Interviewer: A phenylalanine on a beta strand, with a helix close by, marks this site on the ArnR1-like winged helix-turn-helix domain-containing protein from Parvarchaeum. The binder is a nanobody of 117 residues, and both chains are numbered sequentially, with no antibody numbering scheme.

The target sequence is: MGFADSKKSINKLFLRDKPFLLLRTINESTQPVYATLLSKKIDCSYAYIVKLIKIMNKMDLIDFEVRDRKKIINLTQKGKKIFKILYELEH

The starting nanobody is: QVQLAESGGGLVQPGGSLRLSCSASGGYDSVNVLGWYRQAPGKQRELVASIRRRDASRTNYADSVKGRFTISRDNVEKRVYLEMNNLKPEDTAVYYCNAATITDDYWGQGTQVTVSS

A model of the two together, with the target as the first chain:
Amino acid sequence: MGFADSKKSINKLFLRDKPFLLLRTINESTQPVYATLLSKKIDCSYAYIVKLIKIMNKMDLIDFEVRDRKKIINLTQKGKKIFKILYELEH
Amino acid sequence: QVQLAESGGGLVQPGGSLRLSCSASGGYDSVNVLGWYRQAPGKQRELVASIRRRDASRTNYADSVKGRFTISRDNVEKRVYLEMNNLKPEDTAVYYCNAATITDDYWGQGTQVTVSS
Repeated sequence: MGFADSKKSINKLFLRDKPFLLLRTINESTQPVYATLLSKKIDCSYAYIVKLIKIMNKMDLIDFEVRDRKKIINLTQKGKKIFKILYELEH
Repeated sequence: QVQLAESGGGLVQPGGSLRLSCSASGGYDSVNVLGWYRQAPGKQRELVASIRRRDASRTNYADSVKGRFTISRDNVEKRVYLEMNNLKPEDTAVYYCNAATITDDYWGQGTQVTVSS
């Protein structure tokens, strides 16, 4: 019974525009990505960015590295694959 | 949501060894990175060593401790360790265990390490 629950969660998450914009912002950035940068570029509250980041990290779509006591956010390999699929559906 | 407790600090002569241990309780499975930081009087807290919870081969060390310190962790017992060898007076500090998720950092209370003749 508990099969494919993570796939349904991903589909439901990406019915909204902001989660896709988050992945795109991380993927296309040429500079280090912090949570505060995501909030500013996506034009939403920091609290919402924190919520999305936690969800996406749990789904293994994003990860982080620590530099100078700050967390730099990156797409995982899975995150890159999901982004490419979503991008092609939009375009 | 992660509680951390350090042990193993103490007074040791230069060239000596210590092993620090940190126990974790609470949301350990949400932790991505485990680590040890230290803070000497009048200085900023600095990273000593870090290790990925899910991949023990992914470690980082401060340049000042490379070759002398080894971080490890035990995911069954939910513990992280710092083996400190060839200790120097410059290693004198309070050592803090750290657990990091993508959004939060959790800290222990610290354990004093003093390296003195």

How do the two meet?

Designer: All structures and outcomes here are computed, and none is confirmed by experiment. That phenylalanine is the target's F64, touched by the binder's N32 and V33 in CDR1 and A100 and I102 in CDR3. The binder's T103 rests on the helix, while T101, D104 and D105 engage the target's K71. From CDR2, R52 pairs with the target's D63 and hydrogen bonds to the backbone of F64. The framework's R45 makes a backbone hydrogen bond with the target's R69.

Interviewer: Does I102L, in the binder's CDR3, raise, lower or preserve binding?

Designer: It lowers predicted binding sharply. I102 nestles among the target's I53, N57, I62 and F64, whereas the mutant has no reliable pose. Leucine is just as greasy but branches farther from the backbone, so shape probably matters here.

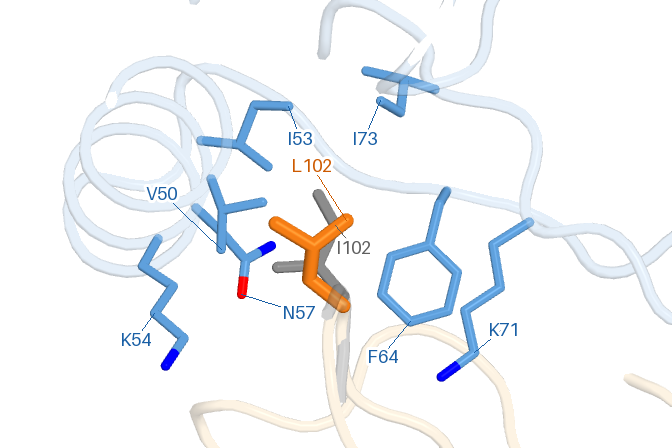
I102L near the target's I53, N57 and F64, with the old side chain gray, the new one orange and target residues blue. In every panel, a dashed line is a polar contact in that particular model; the text follows the consensus of the predictions, so the two can differ.

Interviewer: I need a binder at least as good as the best design so far. Does D104Q clear that bar?

Designer: No, it is predicted to fall short. D104 has a backbone hydrogen bond with the target's K71, and the mutant cannot be placed with confidence. Glutamine could make that bond too, so the loss may reflect removing a negative charge near the target's lysines.

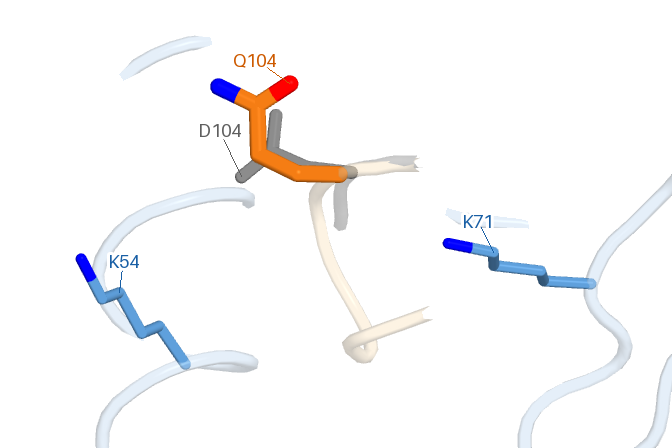
D104Q with the target's K54 and K71.

Interviewer: What would T103D do to target engagement?

Designer: Engagement is probably much weaker. T103 lies against I53 and K54 on the target's helix, and with aspartate no dependable pose emerges. Although a lysine is close, this spot may offer mostly hydrocarbon, a costly setting for a carboxylate.

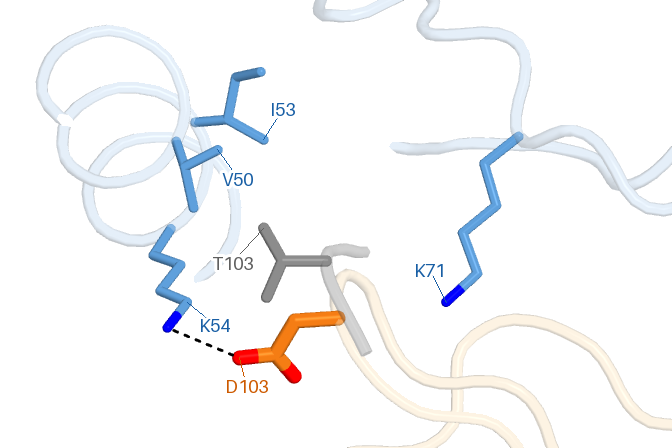
T103D with the target's V50, I53, K54 and K71.

Interviewer: Is D105Y predicted to improve on the best design so far?

Designer: No, it is a predicted step backward. The binder's D105 forms a salt bridge with the target's K71. Tyrosine cannot keep that charge pair and apparently gains too little in return, though the pose is too uncertain to show its contacts.

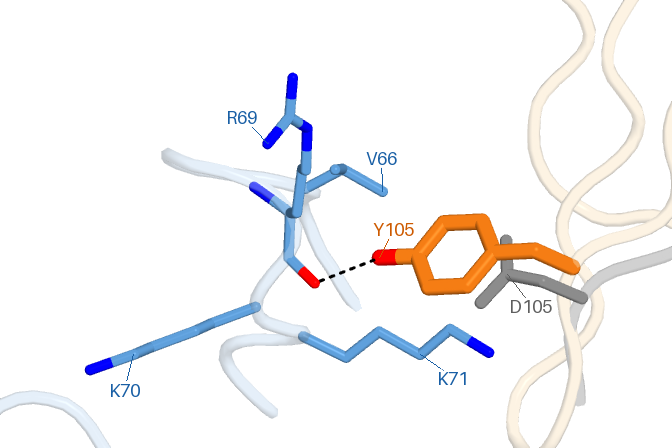
D105Y with the target's V66, R69, K70 and K71.

Interviewer: Does T103Q strengthen binding, weaken it or leave it alone?

Designer: It weakens predicted binding greatly. Threonine's packing on the target's I53 and K54 gives way to an unsettled pose. Glutamine is neutral, so charge alone cannot explain both replacements here; a polar group reaching into the helix face may be the shared problem.

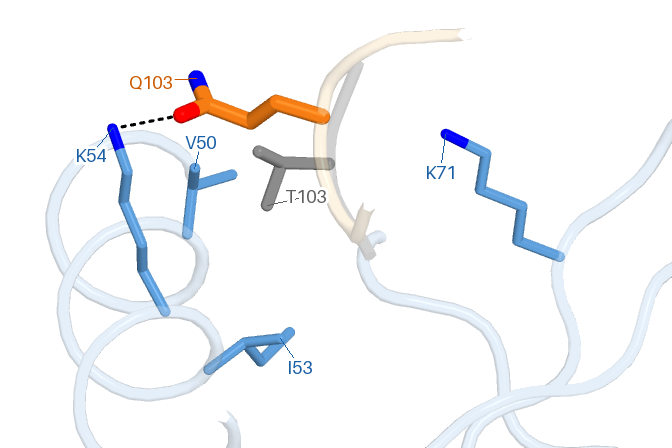
T103Q with the target's V50, I53, K54 and K71.

Interviewer: Does the D105W mutant at least match the best design so far?

Designer: Yes, it is predicted to surpass it, and W105 is carried forward. The salt bridge to the target's K71 is exchanged for packing against V66, R69, K70 and K71. Arginine and lysine have long hydrocarbon stems, and the broad indole plausibly covers enough of them to repay the lost charge, where tyrosine's smaller ring may not.

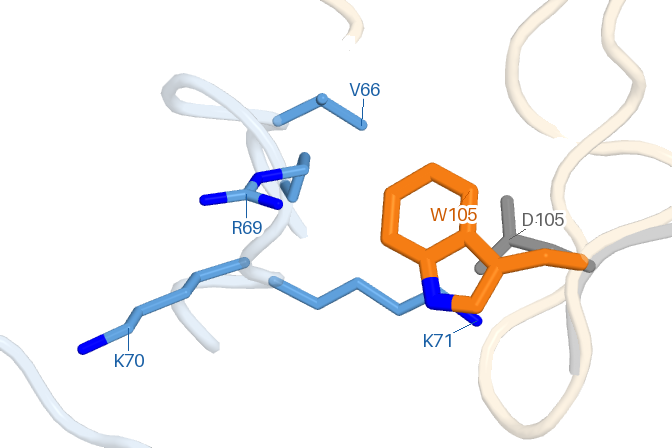
D105W with the target's V66, R69, K70 and K71.

Interviewer: Over in CDR1, what do you expect from N32Y?

Designer: Probably far weaker engagement. The binder's N32 touches the target's F64, but the tyrosine mutant has no trustworthy pose. Two aromatic rings can pair well, yet there may be no room for another one here.

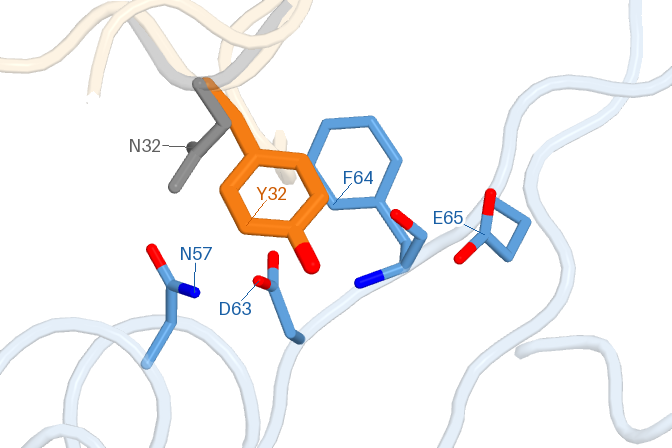
N32Y, laid onto the earlier design's pose, with the target's N57, D63, F64 and E65.

Interviewer: Would T103S be an improvement?

Designer: No, the two are predicted to be roughly equal, so threonine stays. Serine keeps contact with the target's K54 and loses I53. Threonine's methyl group seems to add little, and a short polar side chain is tolerated where the longer ones were not.

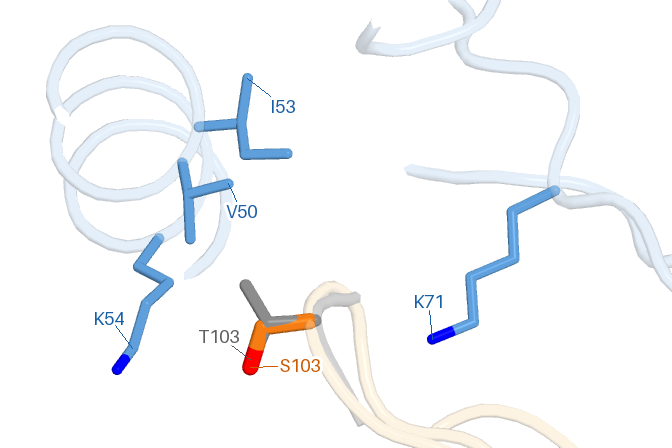
T103S with the target's V50, I53, K54 and K71.

Interviewer: Which way does A100F, in CDR3, move binding?

Designer: Steeply down, in the prediction. A100 sits against the target's F64, and phenylalanine leaves the complex without a credible pose. Alanine's methyl may already fill the available space.

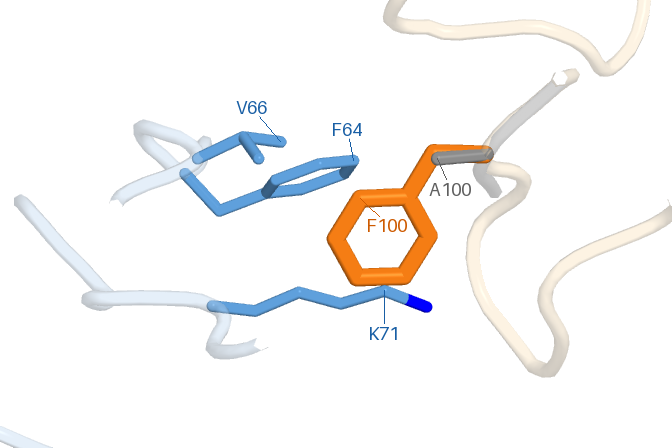
A100F, laid onto the earlier design's pose, with the target's F64, V66 and K71.

Interviewer: Is N32G at least as good as the best design so far?

Designer: Yes, it is predicted to be better, and G32 is kept. Asparagine rested on the target's F64, which glycine only grazes, and the salt bridge from the binder's R52 to the target's D63 disappears. Those contacts do not explain a gain. Glycine may relieve crowding or permit a more suitable backbone conformation.

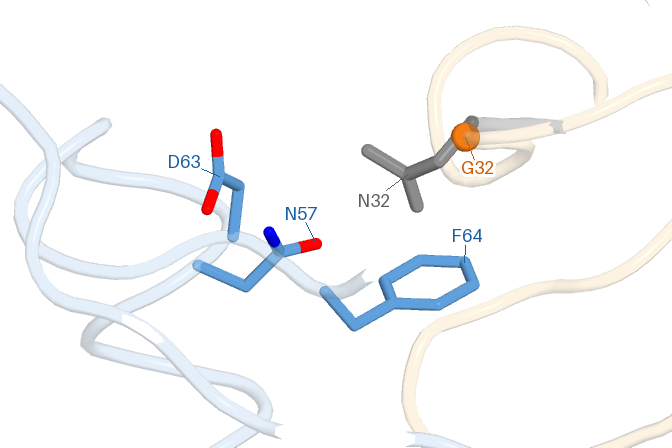
N32G with the target's N57, D63 and F64.

Interviewer: What follows for engagement from G32W?

Designer: It is probably much weaker. Glycine hardly meets the target's F64, while tryptophan yields no convincing pose. As with tyrosine, the likely trouble is bulk in a tight space.

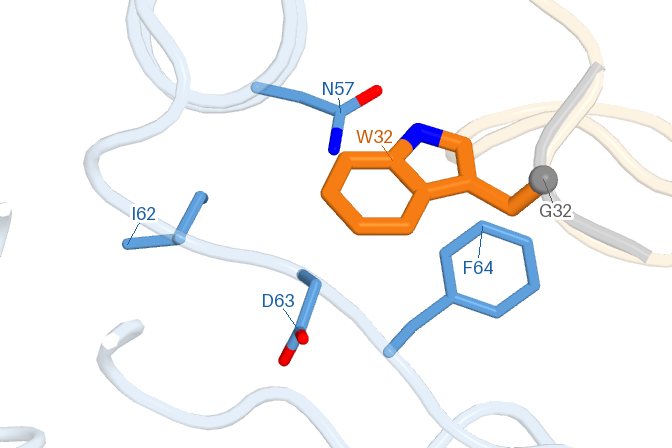
G32W, laid onto the earlier design's pose, with the target's N57, I62, D63 and F64.

Interviewer: Does G32P improve on the best design so far?

Designer: No, it is a large predicted setback. The pose shifts, and residue 32 leaves the edge of the target's F64 for L15, outside the original site. Proline is small but constrains the backbone and lacks an amide hydrogen, so it may distort CDR1.

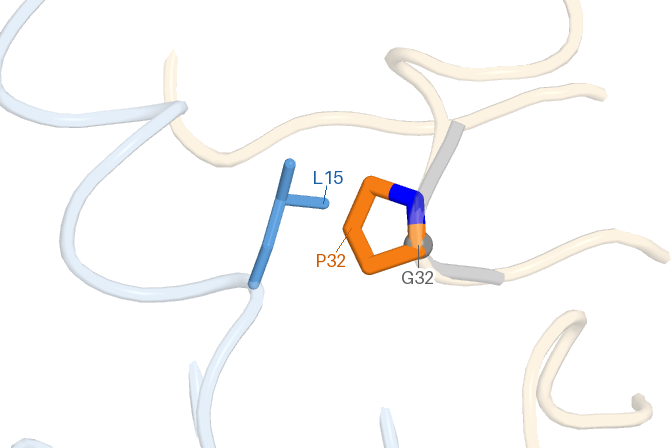
G32P, with the old binder laid onto the new pose and the target's L15 drawn.

Interviewer: Does T103M raise, lower or preserve binding?

Designer: It raises predicted binding, and M103 joins the best design so far. Threonine at this stage touches the target's V50, I53 and K54; methionine keeps those and reaches A35. Its flexible, nonpolar chain suits that hydrocarbon surface. Glutamine is similar in length, which suggests that reach helps only with the appropriate chemistry, though it was tried in an earlier design.

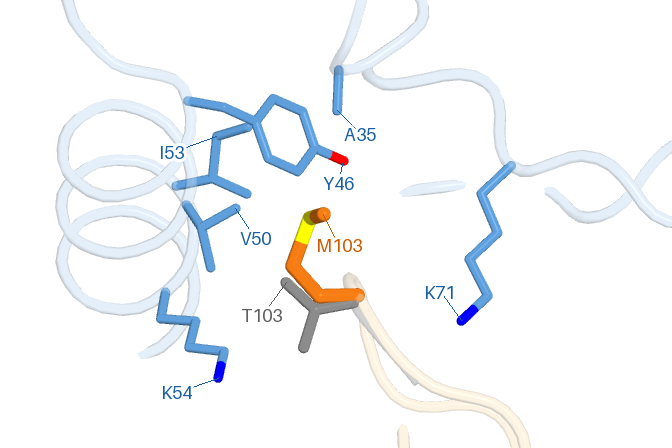
T103M with the target's A35, Y46, V50, I53 and K54.

Interviewer: Can A100K hold its own against that design?

Designer: No, it is predicted to fall far short. In place of alanine's contact with the target's F64, there is no well-defined pose. Lysine and phenylalanine share little except being larger, which points to limited room. A positive charge near the target's K71 could add to the cost.

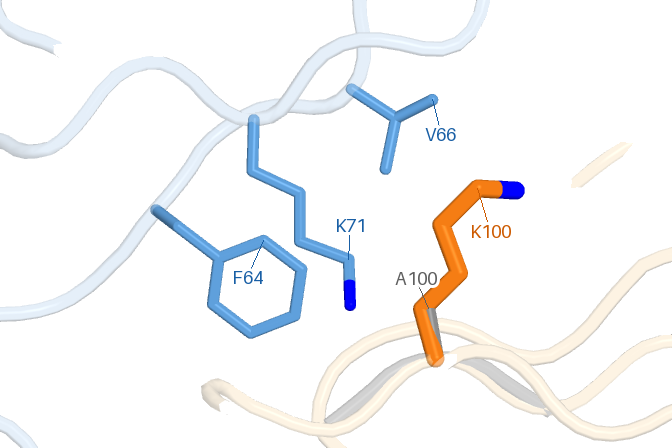
A100K, laid onto the earlier design's pose, with the target's F64, V66 and K71.

Interviewer: What is the consequence of R54K, in the binder's CDR2?

Designer: Probably no real change in engagement, and arginine stays. Both side chains form a salt bridge with D60, in a loop of the target. Either positive group appears to serve.

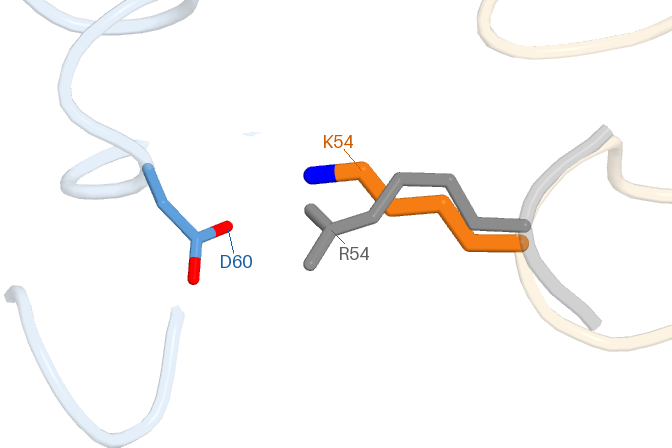
The binder's R54K with the target's D60.

Interviewer: Is G32N, restoring the original residue, an improvement now?

Designer: No, it is predicted to be a long step backward. Asparagine leans on the target's F64 again, and the binder's R52 and R58 both gain salt bridges to the target's E65. The added contacts do not account for the loss, which is consistent with a side chain at 32 hindering the overall fit.

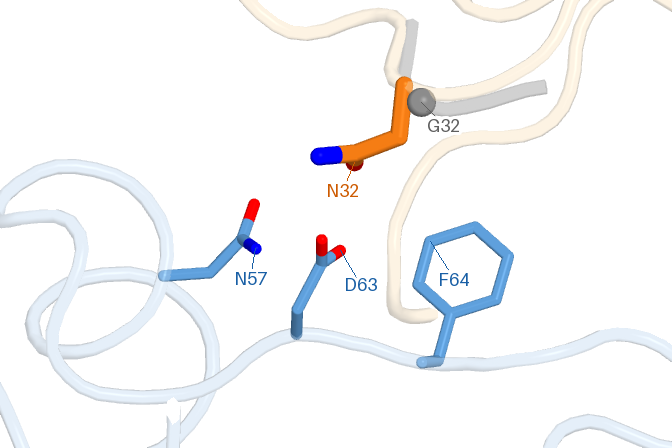
G32N with the target's N57, D63 and F64.

Interviewer: And does G32S raise, lower or preserve binding?

Designer: It lowers predicted binding, though less than asparagine does. Serine presses on the target's F64 more than glycine, and the same salt bridges to E65 appear, but the binder's V33 loses the target's V66. Even a small side chain may nudge CDR1 out of place.

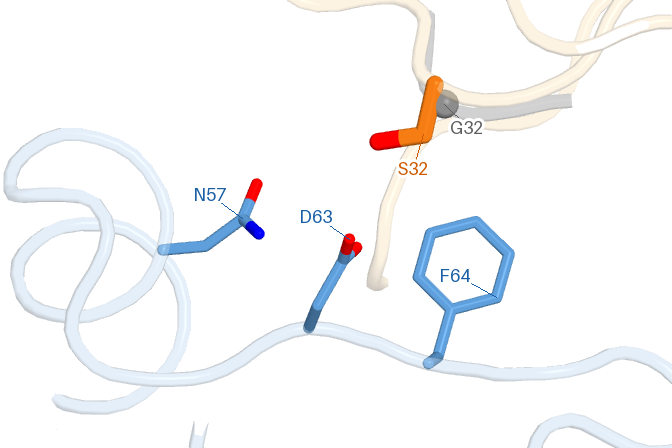
G32S with the target's N57, D63 and F64.

Interviewer: Does D104K match or beat the best design so far?

Designer: No, it falls short in the prediction. The backbone hydrogen bond with the target's K71 survives, so that contact does not explain the drop. Both glutamine and lysine remove a negative charge near the target's K54 and K71, which suggests that aspartate helps electrostatically.

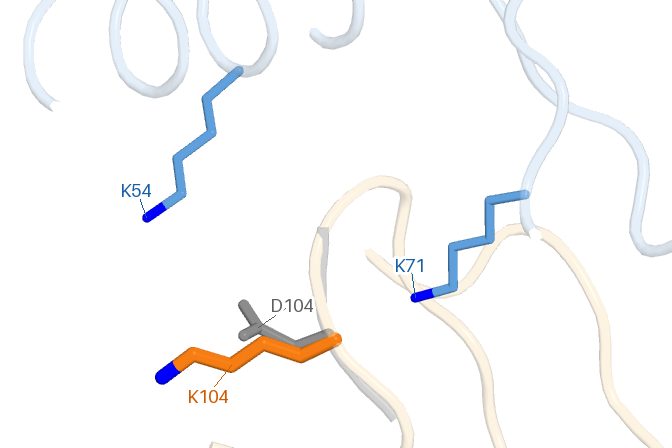
D104K with the target's K54 and K71.

Interviewer: How would I102M affect engagement?

Designer: It is probably far weaker. Methionine retains isoleucine's contacts with the target's I53, N57, I62 and F64 and adds D63, so no partner is lost. Taken with leucine, this suggests that the pocket prefers isoleucine's compact shape, branched right next to the backbone.

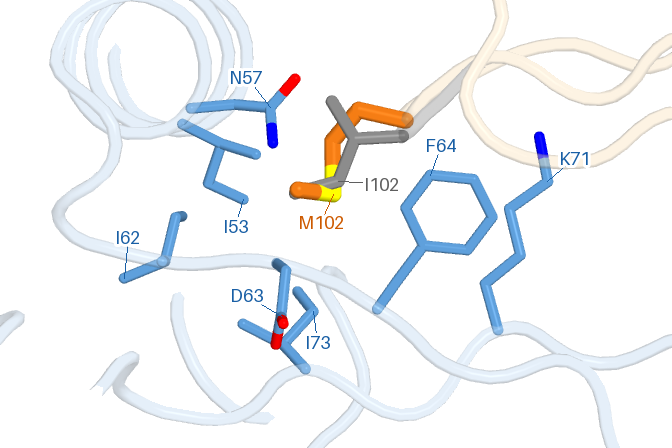
I102M with the target's I53, N57, I62, D63 and F64.

Interviewer: Which design comes out best overall?

Designer: The one carrying N32G/T103M/D105W. It is predicted to bind far better than the starting nanobody, with a confidently modelled interface.

Its sequence is: QVQLAESGGGLVQPGGSLRLSCSASGGYDSVGVLGWYRQAPGKQRELVASIRRRDASRTNYADSVKGRFTISRDNVEKRVYLEMNNLKPEDTAVYYCNAATIMDWYWGQGTQVTVSS

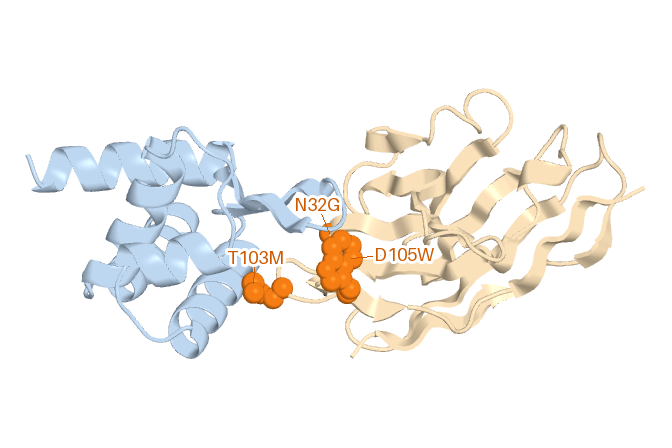
The whole final complex, with the target pale blue, the binder pale orange and the side chains that differ from the start as orange spheres.

Interviewer: So what does this target want from a binder?

Designer: The predictions favor a close, mostly nonpolar fit around the target's F64, supplied largely by CDR3. On the binder, that means isoleucine at 102 between helix and strand, a small alanine at 100, and glycine at 32 beside V33, which covers the target's F64 and V66. Larger side chains pay off on the flanks: methionine at 103 over the target's A35, V50, I53 and K54, and tryptophan at 105 against V66, R69 and K71.

The favored design also keeps aspartate at 104 and a positive residue at 54 facing the target's D60. Hydrogen bonds involving the backbone link the binder's T101 and D104 to K71, R45 to R69, and R52 to F64.

The predictions argue against bulk at 100, any tested alternative to glycine at 32, leucine or methionine at 102, aspartate or glutamine at 103, glutamine or lysine at 104, and tyrosine at 105. At this site, extra salt bridges or contacts do not by themselves make a better predicted binder.